# Shaping an antibody interface against a UPF0102 protein

The target is UPF0102 protein B551_0207795 from Burkholderiales: MRTFKSTAHDPARRSAAGSGAGSETEAKDTSKARGERAEARALAYLQGQGLALVVRNYRCKGGELDLVMRAPDGTLVFVEVRSRSSDAFGGALASITVTKRQRILQAANHYLATLDHAPRCRLDVVAIGPRRLEWLRDAFGAGESE

The starting binder is an antibody Fv with heavy (HC) and light (LC) chains: VH: QVQLQQSDAELVKPGASVKISCKASGYDSTSYAMHWAKQKPEQGLEWIGYIIMLLGFAKYNEKFKGKATLTADKSSSTAYMQLNSLTSEDSAVYFCKRDGLRHWGQGTTLTVSS VL: DIQMTQSPASLSVSVGETVTITCRASENVYYGVAWYQQKQGKSPQLLVYANKPAPDGVPSRFSGSGSGTQYSLKINSLQSEDFGSYYCQHYLRTPLTFGGGTRLEIK

Folding the sequences together gives this model.
Amino acid sequence: MRTFKSTAHDPARRSAAGSGAGSETEAKDTSKARGERAEARALAYLQGQGLALVVRNYRCKGGELDLVMRAPDGTLVFVEVRSRSSDAFGGALASITVTKRQRILQAANHYLATLDHAPRCRLDVVAIGPRRLEWLRDAFGAGESE
Amino acid sequence: QVQLQQSDAELVKPGASVKISCKASGYDSTSYAMHWAKQKPEQGLEWIGYIIMLLGFAKYNEKFKGKATLTADKSSSTAYMQLNSLTSEDSAVYFCKRDGLRHWGQGTTLTVSS
Amino acid sequence: DIQMTQSPASLSVSVGETVTITCRASENVYYGVAWYQQKQGKSPQLLVYANKPAPDGVPSRFSGSGSGTQYSLKINSLQSEDFGSYYCQHYLRTPLTFGGGTRLEIK
């Protein structure tokens, strides 16, 4: 379906990330810093695949989403980014707990409630290990965790 | 080939509830919204709402909140509409329709008779 | 909510005539109008959307036009299989309201 004039709202009205100059030379690698680097890498990768960023770090009561993207065909893509310590695993989906899936779905549904029309939707996972990135398209949906 | 197959016609008594099904095939039904519409005899189409199977998200025409409940079973690619507290005003043909304007189910006739 | 006012409610015409059915939206719908044909006992079938013919098999005698709040479906050189009911619908934003319909009958 061709997109028509969209009246979608941007529900990510949380505080803008503003930061003054900070120390950039310290080698401390916090779990937050690693997560931010993984998310930035996932975003850059997906943009290189033709997806456009809609919002980052969308949060609501009981829910969180790392990225909301739009594919070239207009599909709204909700993305969970997973940073892992090794490239060896039995599948990125297995690493996402039932509770985490529910929080992702809650945030996606909260975002959808701000839209004036029904978008085509997809929920993806990007897993980032030390040496590789894995993009799992259509990774999960409602009903799989409960 | 996109197909939307709806459940059979229903004859029910006032005050009852009914659940109409719409089984989707021939496309990725989880990512597209499924819309529902009501058509009373002799005309008048009304949009009821939609559900996105992937997310379980439903949005309703305010007129139908409390009357209709939209659900889906992603694993069977089936959307459902439950209608509660039926009266003769609910007698109609109900259609499911895939988002994208073009694909409609065959319709389910609901007759509410005392 | 956006209201769609469709006219005429009914029309009696002969094969070969040209018919125009109109829909007025209560506000600008930015070409987001669909036109459907419905035969008795059947589901609606899309003919036109955004003033373009639906994919697959819509005869060229059907065309849509309009902008802003005023939209029309035109049927050139009407055929016997064109008799039935016609509906417009806007799809700009929910609720996705329909026009009241036009019944096209043989004169």

The site comprises a helix (L105 to A113), the following loop (L115 to R120), a strand (C121 to L123) and both ends of the target chain. Binder residues carry HC or LC, and unprefixed residues belong to the target. Numbering is sequential along each chain, not by an antibody scheme. Every structure and outcome here is computed, with no measurement behind it.

## The loop and the helix

Trial 1 makes LC T94→L in CDR-L3. The starting design has no reliable pose, so the threonine's contacts are unknown. Predicted affinity rises sharply, and the mutation is kept. LC L94 lies against D116 and H117 and forms a backbone-to-backbone hydrogen bond with D116. Its larger nonpolar side chain probably steadies the two loops enough for their backbones to pair.

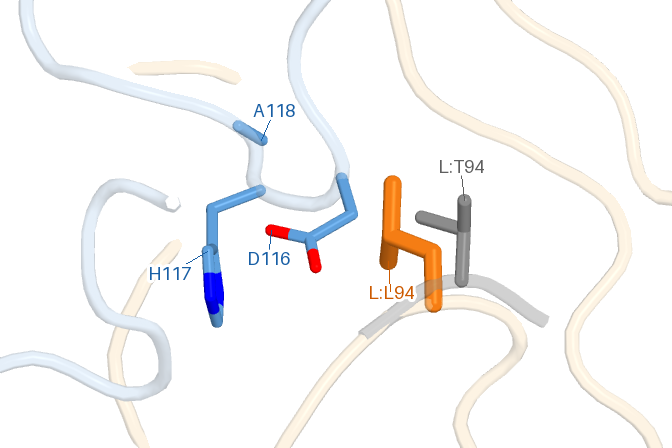
LC T94→L beside D116, H117 and A118, with the old side chain gray, the new one orange and target residues blue. The close-ups each come from a single predicted structure, whose polar contacts are dashed; the text follows the consensus of the predictions, so the two can differ.

Trial 2 combines HC F57→Q + HC D99→Y. The phenylalanine rests on N109, L112 and A113, while the aspartate grazes A118. The variant ranks far lower than the best design so far and cannot be placed with confidence. Replacing an aromatic ring with a polar amide plausibly costs helix packing, although the bulky tyrosine may also interfere.

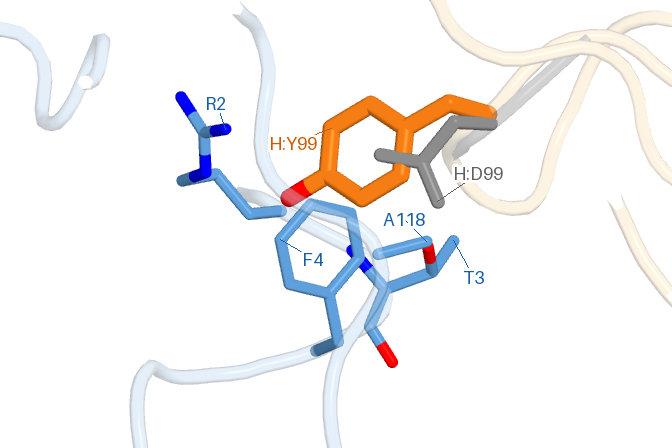
HC D99→Y, overlaid on the earlier pose, near R2, T3, F4 and A118.

Trial 3 introduces HC M53→I + HC L55→V + HC G100→D. Of the old residues, only HC L55 has steady contacts, with L112, C121 and L123. Predicted affinity falls. The valine meets L105 and N109, hydrogen bonding to the latter through its backbone, and HC I52 gains L112 and P119. However, R120 loses its salt bridge with HC D28 and its hydrogen bonds with HC S31 and HC Y32, which may outweigh those gains. The other two new residues make no lasting contact.

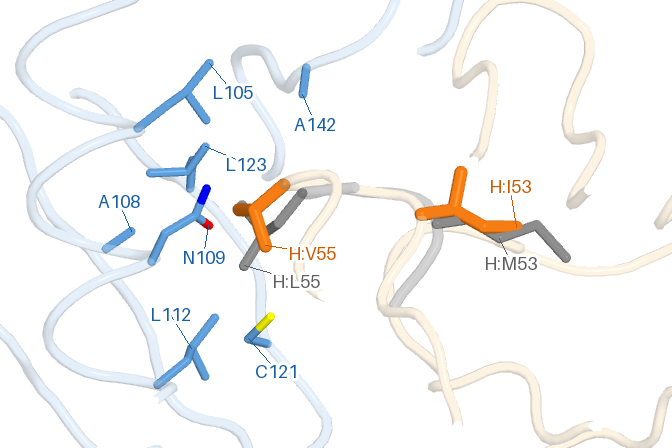
HC L55→V + HC M53→I with L105, N109, L112, C121 and L123.

Trial 4 pairs HC L55→V + HC L101→G, replacing the leucine on L112, C121 and L123 and a CDR-H3 leucine with no regular partner. This variant outperforms the best design so far in silico, and both mutations carry forward. In a shifted pose, HC V55 again engages L105 and N109, HC Y50 hydrogen bonds to the H117 backbone, HC I52 meets L112, and HC G101 brushes R2. The R120 bonds survive this time. Smaller side chains may let the Fv settle more closely, but neither mutation can be credited alone.

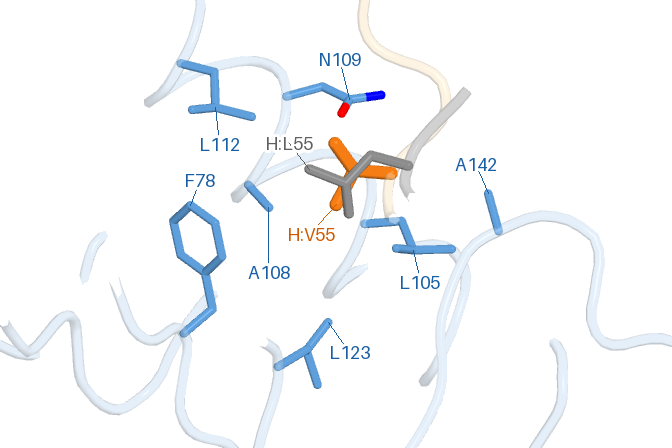
HC L55→V among L105, A108, N109, L112 and L123.

## The N-terminal tail and the CDR-H2 face

Trial 5 tests HC G100→D + LC P55→A. The glycine lightly touches M1, R2 and T3, and the proline has no persistent contact. Predicted affinity drops steeply, leaving no dependable pose. A charged side chain may fit poorly so near the tail, though losing proline could also loosen CDR-L2.

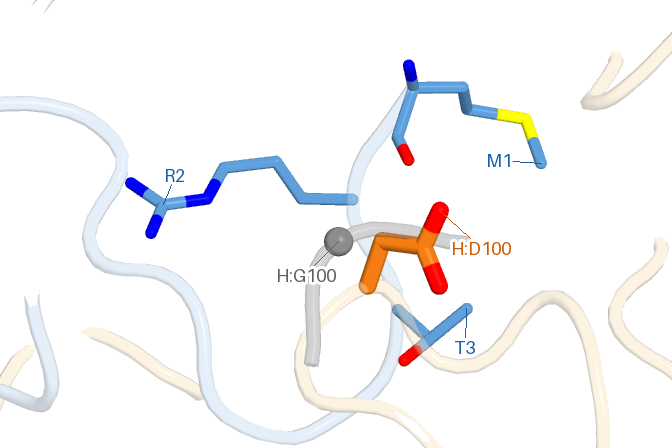
HC G100→D, overlaid on the earlier pose, beside M1, R2 and T3.

Trial 6 makes HC V55→L + LC Y30→K + LC L94→T. The valine engages L105 and N109, the leucine holds D116 and H117, and the tyrosine has no steady partner. The result ranks much lower. As the pose shifts, HC L55 returns to L112 and C121 while retaining the N109 bond, and LC K30 finds no partner. LC T94 only skims D116, and the bonds from HC Y50 to H117 and HC K59 to A113 disappear. A weakened hold on the target loop would agree with trial 1, though the other mutations may contribute.

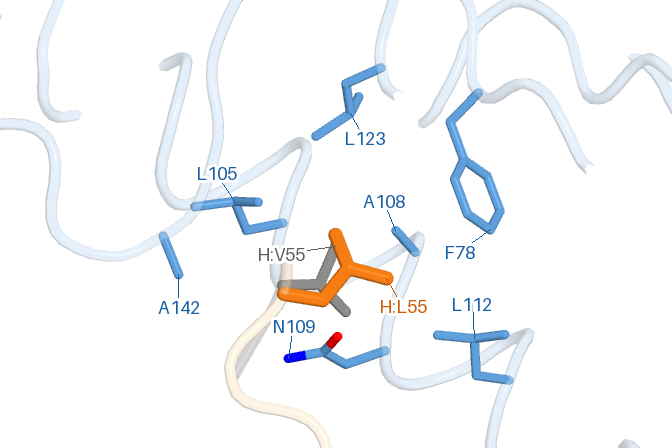
HC V55→L with L105, N109, L112 and L123.

Trial 7 alters CDR-H2 with HC I52→L + HC V55→F + HC A58→T. The isoleucine sits against L112 and C121, the valine engages L105 and N109, and the alanine makes no stable contact. The variant underperforms heavily in silico, and its pose is uncertain. Phenylalanine may be too large beside the helix, or the altered branching at HC position 52 may spoil the fit.

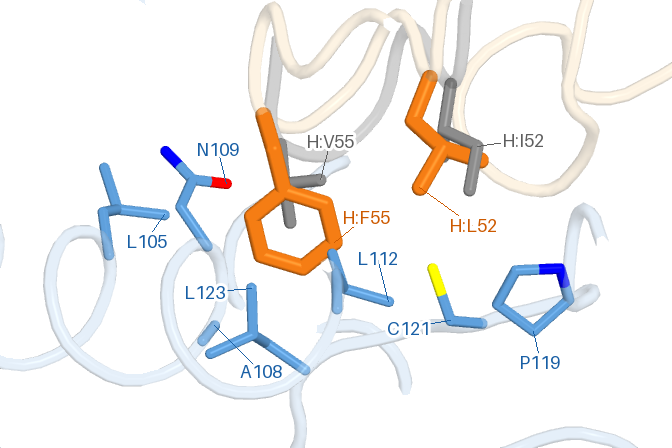
HC V55→F + HC I52→L near L105, N109, L112, P119 and C121.

Trial 8 applies HC F57→Y + HC K59→F + LC L96→Y. Beforehand, the phenylalanine covers N109, L112 and A113, the lysine hydrogen bonds to the A113 and L115 backbones, and the leucine lacks a consistent contact. Predicted affinity falls. The Fv adopts a different pose, with HC Y57 on G91 and HC F59 on L93, while LC Y96 meets L105 and bonds to R101 and the F140 backbone. Phenylalanine cannot donate lysine's hydrogen bonds at the helix end, which may help explain the move.

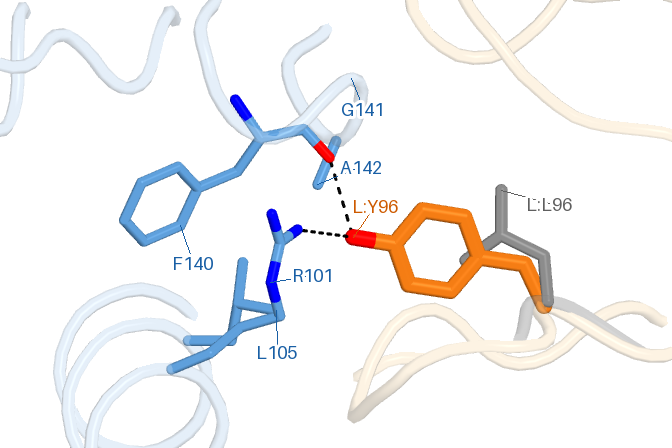
LC L96→Y with R101, L105 and F140, the old binder overlaid on the new pose.

## CDR-L3 and CDR-H3

Trial 9 makes LC Y91→F + LC L92→Y. The tyrosine leans on F4, whereas the leucine has no steady contact. This design ranks far lower and yields no trustworthy pose. The lost hydroxyl or the added bulk could disturb CDR-L3, but the contacts do not settle which.

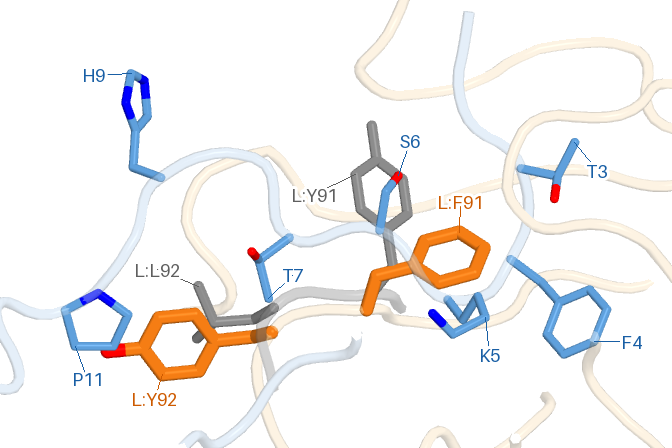
LC Y91→F + LC L92→Y, overlaid on the earlier pose, along T3 to T7.

Trial 10 joins HC V55→L + HC G100→D, changing the valine at L105 and N109 and the glycine that skims M1 to T3. A large fall in predicted affinity follows. The pose shifts, the leucine lies on A108, L112 and L123, and the aspartate finds no partner. CDR-H1 loses its bonds to R120, as in trial 3. Both trials contain HC D100, which casts suspicion on it without isolating it.

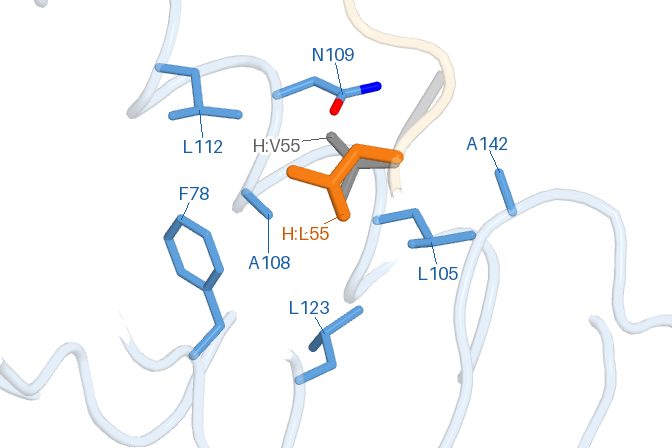
HC V55→L beside L105, A108, L112 and L123.

Trial 11 changes that tail-grazing glycine alone, through HC G100→P. The variant ranks lower. The pose moves, and proline makes no regular target contact. Since every design with aspartate here also loses ground, the position probably benefits from glycine's small size or backbone freedom.

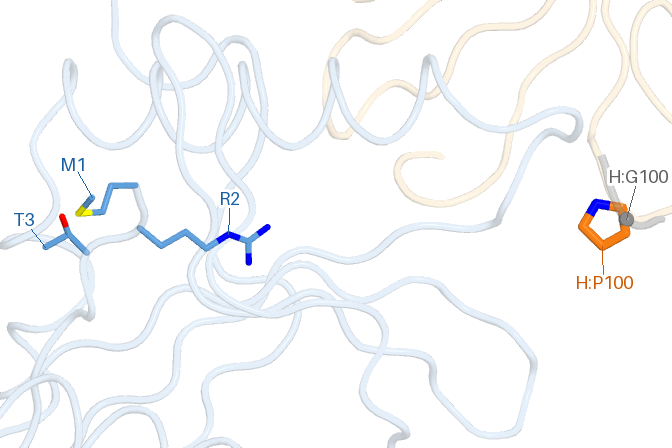
HC G100→P next to M1, R2 and T3.

Trial 12 combines LC Y91→F + LC L92→Y + LC L94→T. The first residue contacts F4, the second nothing consistently, and the third D116 and H117. In silico, the design underperforms by a wide margin. In its shifted pose, LC F91 and LC T94 lack steady contacts, and LC Y92 merely grazes D116. The HC Y50 bond to H117 and HC K59 bond to A113 vanish as in trial 6, suggesting that LC L94 helps position both chains.

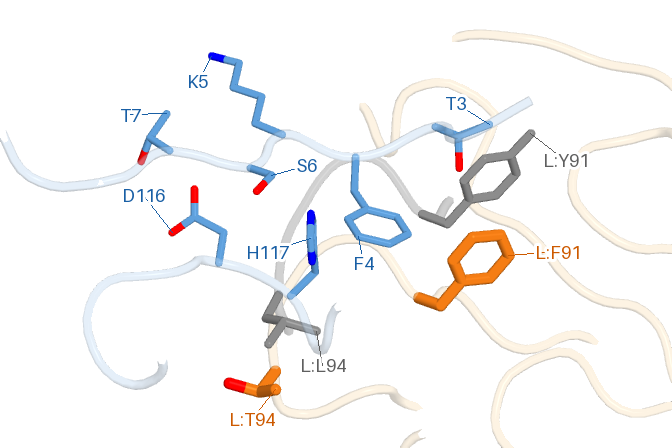
LC Y91→F + LC L94→T with F4, D116 and H117.

## Around F4 and R120

Trial 13 introduces HC T30→I + LC A54→V + LC L96→I, all at positions without persistent target contacts. Predicted affinity rises, making this the best design so far. LC V54 now reaches M1 and LC I96 nestles against F4, while HC I30 remains unengaged. Added nonpolar packing around the tail is the likeliest explanation, although the individual effects are unresolved.

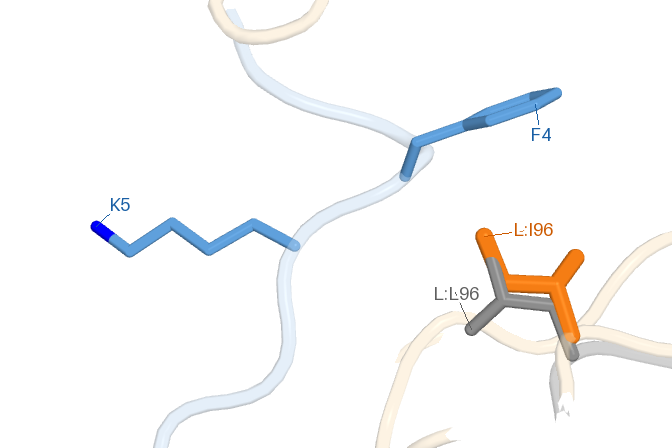
LC L96→I beside F4 and K5.

Trial 14 makes HC Y32→T + LC Q89→L. The tyrosine lies along R120 and hydrogen bonds to it, and the glutamine touches F4. Predicted affinity is essentially unchanged, and the mutations are not kept. Threonine scarcely reaches R120, leucine has no steady contact, and HC W47 and LC F98 lose F4. These losses do not explain the level outcome.

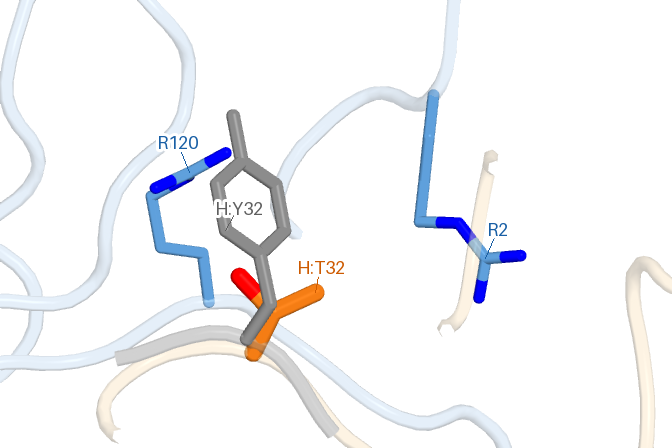
HC Y32→T with R2 and R120.

Trial 15 tests LC Y49→F + LC Y91→N, replacing tyrosines that rest on M1 and F4 respectively. The variant ranks lower. LC F49 keeps M1 and adds T3, while LC N91 bonds to the R2 backbone and contacts T3 and K5 instead of F4. These gains may not repay the loss of tyrosine beside F4.

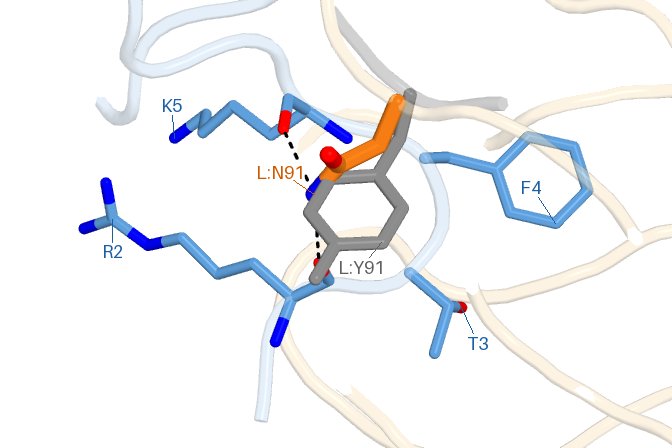
LC Y91→N among R2, T3, F4 and K5.

## The whole interface

The best design overall comes from trial 13 and ranks far higher than the start. It carries HC T30→I + HC L55→V + HC L101→G + LC A54→V + LC T94→L + LC L96→I.

Its sequence is: VH: QVQLQQSDAELVKPGASVKISCKASGYDSISYAMHWAKQKPEQGLEWIGYIIMLVGFAKYNEKFKGKATLTADKSSSTAYMQLNSLTSEDSAVYFCKRDGGRHWGQGTTLTVSS VL: DIQMTQSPASLSVSVGETVTITCRASENVYYGVAWYQQKQGKSPQLLVYANKPVPDGVPSRFSGSGSGTQYSLKINSLQSEDFGSYYCQHYLRLPITFGGGTRLEIK

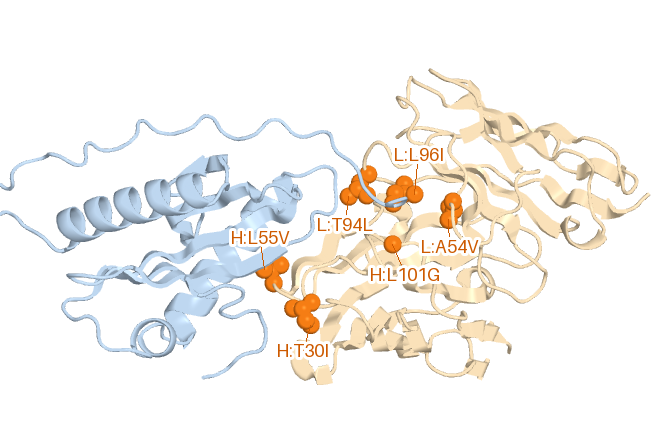
The final complex, with the target pale blue, the binder pale orange and side chains that differ from the start as orange spheres.

The predictions favor leucine at LC 94 against D116 and H117, the only gain traced to a single mutation. Along the helix they favor nonpolar packing from HC I52, a compact HC V55 and an aromatic HC F57, with HC Y50 and HC K59 donating hydrogen bonds to the target backbone. R120 is best met by acidic HC D28 and polar neighbours, though HC Y32 appears replaceable. F4 suits a largely aromatic and aliphatic pocket between the chains, including HC W47, LC Y91, LC I96 and LC F98, while LC Y49 and LC V54 cover M1.

The predictions argue against replacing HC G100 or restoring threonine at LC 94. Less certainly, because the mutations come in combinations, they also disfavor bulk at HC 55, glutamine at HC 57, phenylalanine at HC 59 and the loss of LC Y91.